Side-chain swaps in a minibinder against a Bacillota alpha/beta hydrolase

A phenylalanine stands out at this site on an alpha/beta hydrolase from Bacillota, its aromatic ring set beside an arginine in a largely polar loop. A 74-residue minibinder meets the site with its helices and C-terminal tail. All structures and binding outcomes here are predictions, with no laboratory measurements behind them.

Target sequence: MKPGIAVCFPGTGFTCKEALFERLASDFSARGYDVVRLDFSHIPFREIESLEEAIAVAQRAVKRQLSHIVFSEYADIVFVSKSLGTILAAQVERENDLKPRQLFLTPLNRTLMLIRPETRVIAMALGTQDRFLSGRALTSFCEPRGINYCLIEGVNHSLKDDQNAARTLQIIEQIATLCN

Starting binder: MTLRELLRGLTVDEAADRVAALPPSALDDAVAEISNPSGDDEEDEDRNARLQPAFADRYEARYRERHGRMPPDL

Computed backbone of the complex, before any changes:
Amino acid sequence: MKPGIAVCFPGTGFTCKEALFERLASDFSARGYDVVRLDFSHIPFREIESLEEAIAVAQRAVKRQLSHIVFSEYADIVFVSKSLGTILAAQVERENDLKPRQLFLTPLNRTLMLIRPETRVIAMALGTQDRFLSGRALTSFCEPRGINYCLIEGVNHSLKDDQNAARTLQIIEQIATLCN
Amino acid sequence: MTLRELLRGLTVDEAADRVAALPPSALDDAVAEISNPSGDDEEDEDRNARLQPAFADRYEARYRERHGRMPPDL
């Protein structure tokens, strides 16, 4: 039995090379987890007309990149996902009858529609300036369901502050501690 | 000229539609303004508190309507 696997689900532009994903992947790797970083660099998202189409294309890529993984060999399964990736991570859980612990970074309305009572949510993180999901929508979803959430004041969908590197590191640290 | 001046006289729903119709280059500034109002008017702060969630609910659909594609950076 392998100790664990962490799968990182990127967004359309927020790739698994971003500092936040690198920190999270590094933390799980230090705990003896295998780490899988999904790669959507081959998908021309800017040419895709609808979120539904983007989901379908990305879903095929996810299935290909995860096809060799035997999840039952791992004692712990963790999904860390961002934006579009949060939809895909929730879909993989449902479609493969998996029980991962999930960290959802900047979840979307479509993500919330996929969360089930049995979904094991570590937390949902969102900036208060996020243009895709309001903090109120997130808290109204999470609080009745007992789901942990983290609202990060003054940041947008990127979860960083390009004008303040120290703030960006603080945000990364804050989010990383959710997985402790 | 402030976003508040641009949106004066609009209902929350009308303002949300107007902000959601802004070009991508203007959206981050607009969202920052409605999320962290630096107004000297509590009415503007109350309005913006209702405006931000109304905008977020509309953004994806209006972006697709205007540009024929999903928003970037998802």

Each trial makes swaps in the baseline, the best binder so far, and they carry forward only if the variant ranks higher.

Q: What do L27Q, Y59P, E60A and L74N do together?

A: The variant ranks lower. It has no reliable pose. In the baseline, binder Tyr59 rests against target Arg131 and Phe132, and the terminal Leu74 against target Leu108 and Phe132. Proline may disrupt helix 5 and asparagine removes a hydrophobic side chain, but no single swap can be blamed.

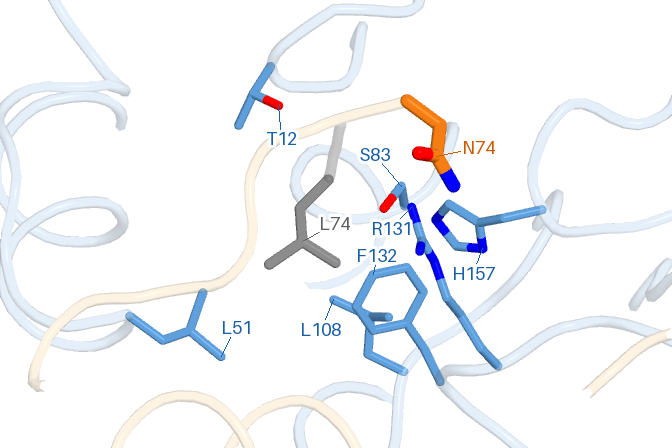
L74N is overlaid on the earlier pose near target Thr12, Leu108 and Phe132, with the old side chain gray, the new one orange and target residues blue. Each close-up shows one of several predicted models, with close polar atoms joined by dashes; the discussion ignores those that don't recur across predictions.

Q: How does Y59S fare in helix 5?

A: It is predicted to impair binding. The binder's placement becomes uncertain, and serine is probably too small to replace the ring lying against target Arg131 and Phe132.

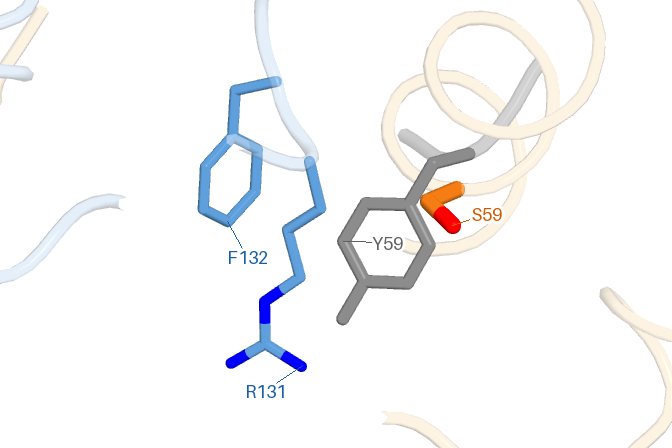
Y59S is overlaid on the earlier pose beside target Arg131 and Phe132.

Q: What about A56G in the same helix?

A: Predicted affinity rises sharply, and the swap is kept. Alanine contacts target Leu133 and Ser134, whereas glycine only grazes Arg131 and Phe132. Binder Asp28 trades its salt bridge with target Arg131 for a hydrogen bond to Asn156, while binder Val31 and Asp57 gain contacts with target Arg131 and Asn109, respectively. Removing the methyl group may let the helices settle more favorably.

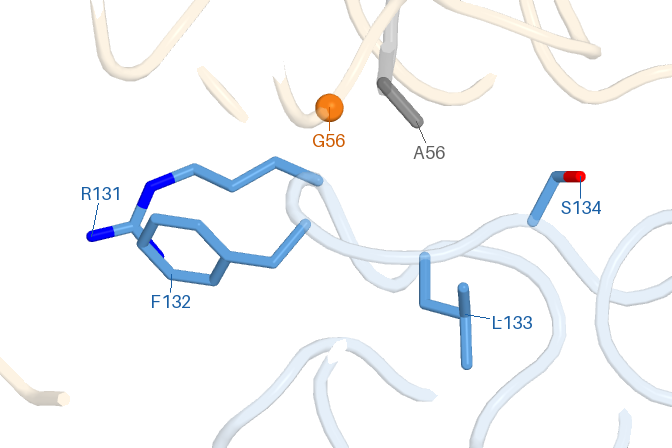
A56G is shown with target Arg131, Phe132, Leu133 and Ser134.

Q: What comes of combining L27V, S35Y, G68H and M70L?

A: This is a better predicted binder, and all four swaps join the baseline. In helix 3, Tyr35 hydrogen-bonds to the backbone of target Asp130 and touches Ser134. In the tail, Leu70 lies along target Ile48 to Leu51, giving up methionine's contacts with Phe45 and Ala54. Binder positions 27 and 68 stay peripheral, but the credit cannot be divided.

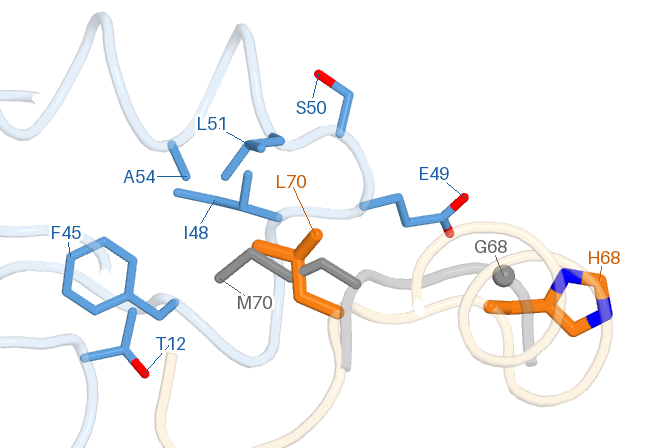
M70L and G68H appear near target Phe45, Ile48, Glu49, Ser50 and Leu51.

Q: What does D73E do in the tail?

A: It is predicted to destabilize the complex. Either residue bonds through its backbone to target His157, and binder Leu74 gains packing against target Thr12, so the contacts do not explain the loss.

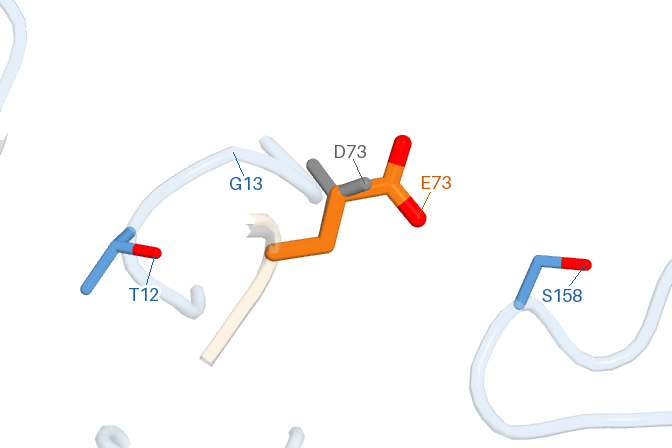
D73E is shown near target Thr12, Gly13 and Ser158.

Q: How does the nearby P71V compare?

A: It ranks far lower. Proline sits against target Phe132, while the valine variant finds no dependable pose. Both are nonpolar, which suggests that proline's ring matters for shaping the tail.

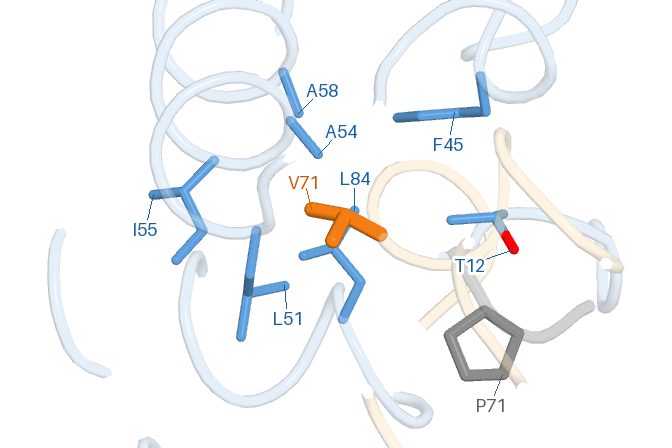
P71V is overlaid on the earlier pose near target Phe45, Leu51 and Ala54.

Q: What follows from F55Q in helix 5?

A: Predicted affinity falls steeply. Binder Phe55 only brushes target Arg131, yet glutamine leaves the pose unresolved. The ring may support the binder's own fold.

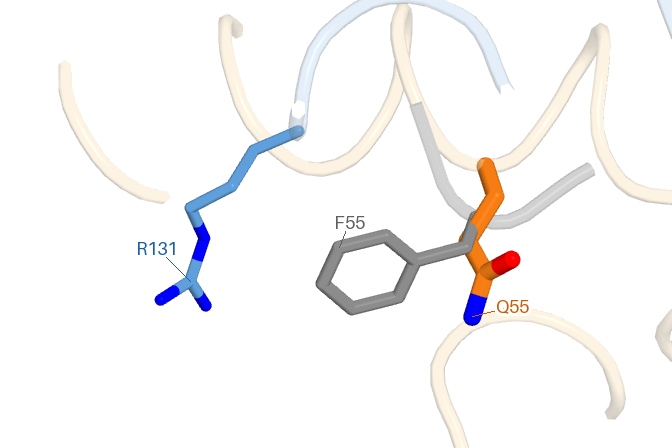
F55Q is shown beside target Arg131.

Q: What is the effect of V27Y in helix 3?

A: The variant is a poorer predicted binder. Tyrosine makes fuller contact with target Arg131 than valine does, binder Ala32 hydrogen-bonds to target Gln129, and binder Glu45 forms a salt bridge with target Arg136. These gains leave the decline unexplained.

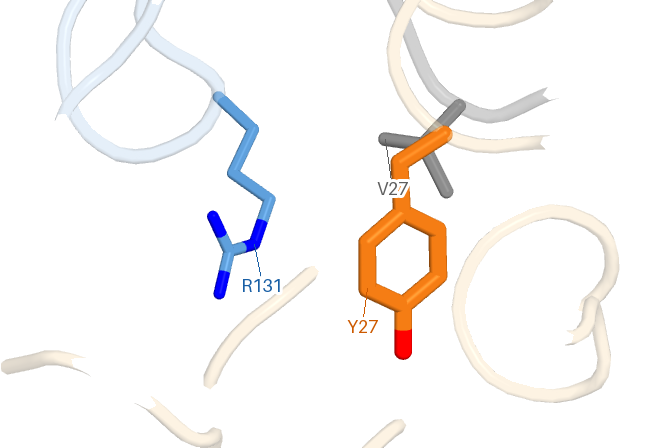
V27Y appears next to target Arg131.

Q: And D28N, one position along?

A: It ranks lower. Asparagine keeps aspartate's hydrogen bond and packing with target Asn156. The missing negative charge may matter, given that target Arg131 is nearby.

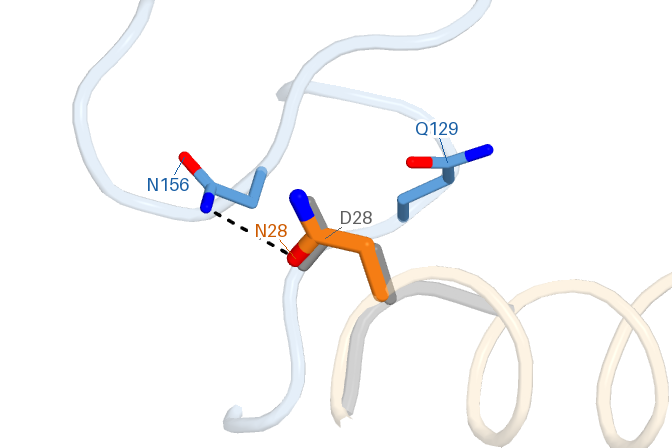
D28N is shown with target Gln129 and Asn156.

Q: Where does Y35N leave the design?

A: It is predicted to improve binding and enters the baseline. Asparagine still touches target Ser134 but drops tyrosine's contacts with Asp130. Binder Glu45 gains a salt bridge to target Arg136, and binder Tyr59 loses a hydrogen bond to target Arg131. A smaller polar residue may fit this loop more easily. The bridge is no guarantee, since it also appears with V27Y.

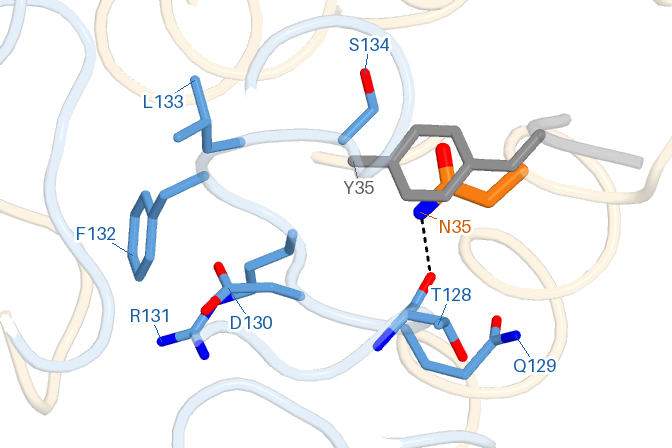
Y35N faces the target loop from Thr128 to Ser134.

Q: What happens with A49L, P53A, R64E and P72V?

A: The set is predicted to destabilize the complex greatly. No trustworthy pose emerges. In the baseline, binder Pro53 touches target Arg136, binder Arg64 touches target Glu49, and the backbone of binder Pro72 bonds to target Arg131. Repulsion from Glu49 and the loss of two rigid prolines are plausible causes, neither tested alone.

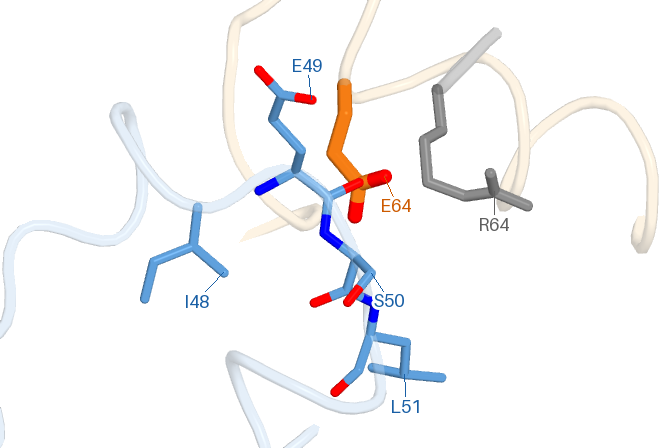
R64E is overlaid on the earlier pose beside target Ile48 to Leu51.

Q: How do N35D, Y59E, R69G and L74V fare as a group?

A: They make a much poorer predicted binder. Its position on the target is uncertain. The swaps remove the ring against target Arg131 and Phe132, shorten the side chain reaching Leu108 and make the binder more negative, any of which could contribute.

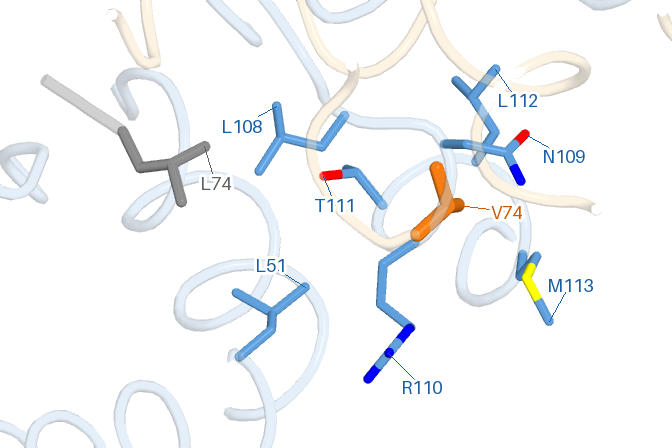
L74V is overlaid on the earlier pose near target Leu51, Leu108 and Asn109.

Q: What does adding a hydroxyl through F55Y do?

A: The design ranks far lower. Tyrosine goes beyond phenylalanine's light contact, bonding to the backbone of target Asp130 and pressing against Arg131 and Ser134. Other hydrogen bonds form, but binder Glu45 loses its bridge to target Arg136. Together with F55Q, this suggests that position 55 tolerates polar groups poorly.

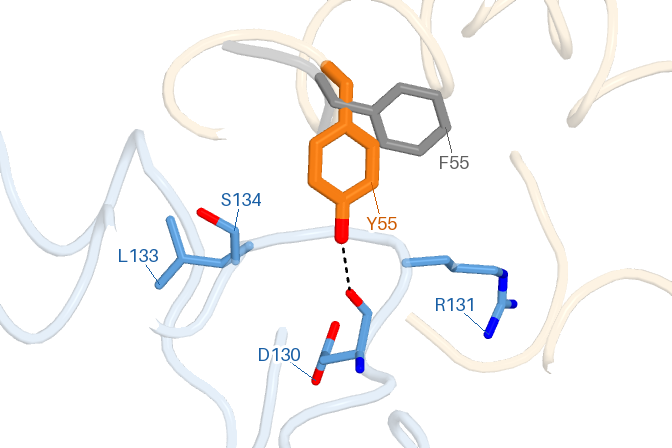
F55Y is shown with target Asp130, Arg131 and Ser134.

Q: What results from D57P, H68K, R69W and D73V?

A: Predicted affinity falls a long way. The binder cannot be placed reliably. Proline removes the side chain that hydrogen-bonds to target Asn109 and may distort helix 5. The other swaps alter the tail near target Glu49 and His157, so the cause remains open.

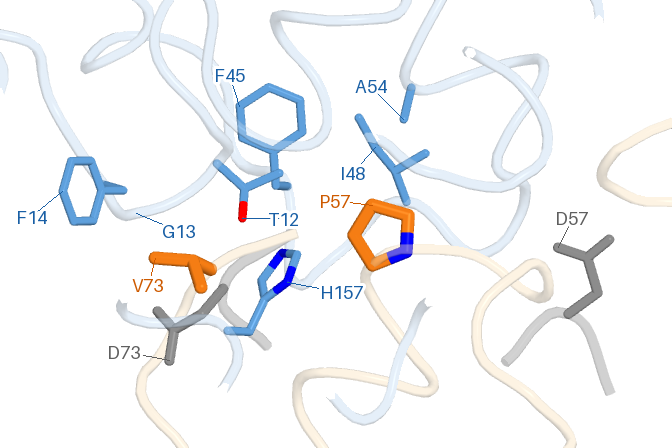
D73V and D57P are shown with target Thr12, Gly13, Phe14 and His157.

Q: What does L74V do by itself?

A: It is predicted to impair binding severely. Valine keeps the backbone bonds to target Thr12 and the contact with Phe132, and adds a bond to Ser83, but no longer reaches Leu108. Binder Leu70 also loses contact with target Glu49. Leucine's extra length seems to matter more than the added bond.

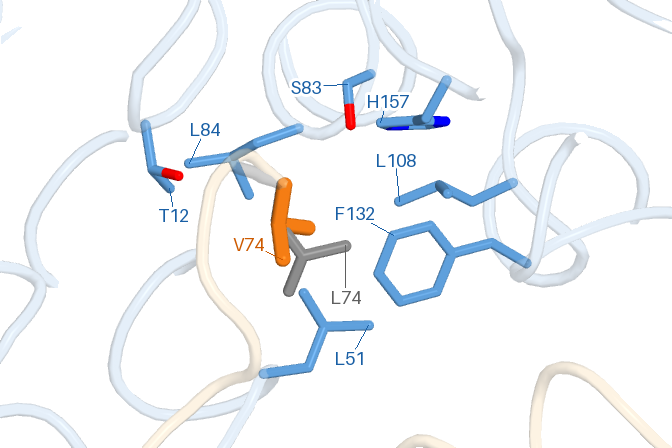
L74V appears among target Thr12, Ser83, Leu108 and Phe132.

Q: How does the design respond to R69L in the tail?

A: It ranks much lower. Neither side chain does more than skim the target near Glu49, but the binder shifts. Its Asp28 and Val31 lose target Asn156 and Gln129, respectively, while its Arg58 and Ala61 meet target Arg131. Arginine may help set the orientation indirectly.

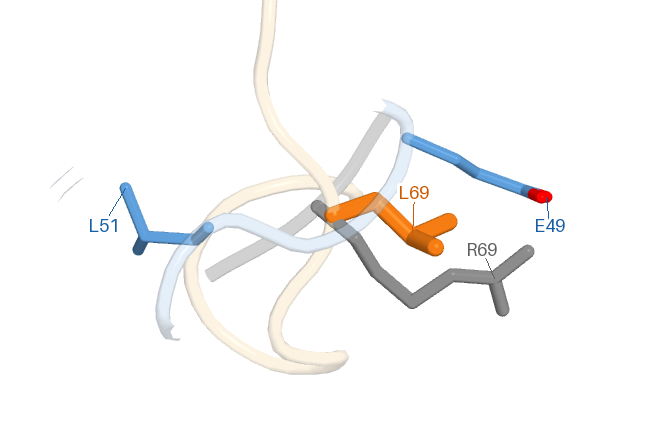
R69L is shown near target Glu49 and Leu51, with the old binder laid onto the new pose.

The best design overall is the baseline reached with Y35N. It carries L27V, S35N, A56G, G68H and M70L relative to the start and is a far better predicted binder, with a confidently modelled interface.

Final binder: MTLRELLRGLTVDEAADRVAALPPSAVDDAVAEINNPSGDDEEDEDRNARLQPAFGDRYEARYRERHHRLPPDL

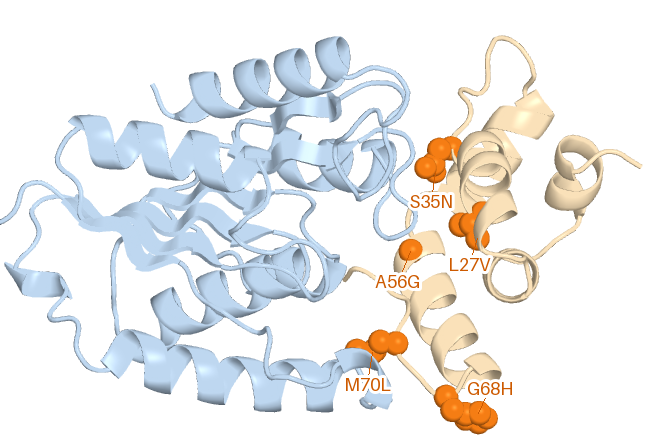
The final complex shows the target in pale blue and the binder in pale orange, with side chains that differ from the start as orange spheres.

The predictions favor a binder that surrounds target Phe132 with an aromatic Tyr59, a rigid Pro71 and a Leu74 long enough to reach target Leu108. The tail's backbone bonds to target Thr12, Ile48, Arg131 and His157, with binder Leu70 lying along target Glu49 to Leu51. In the binder's helices, they favor glycine at 56, a small polar asparagine at 35 and a charged aspartate at 28, while Glu45 and Asp57 supply polar contacts to target Arg136 and Asn109.

They disfavor shrinking binder positions 59 or 74, adding polarity at 55, enlarging 27 or 73, and replacing Pro71 with valine or Arg69 with leucine. Extra contacts alone do not assure better predicted binding, and a residue that scarcely meets the target can still be costly to change.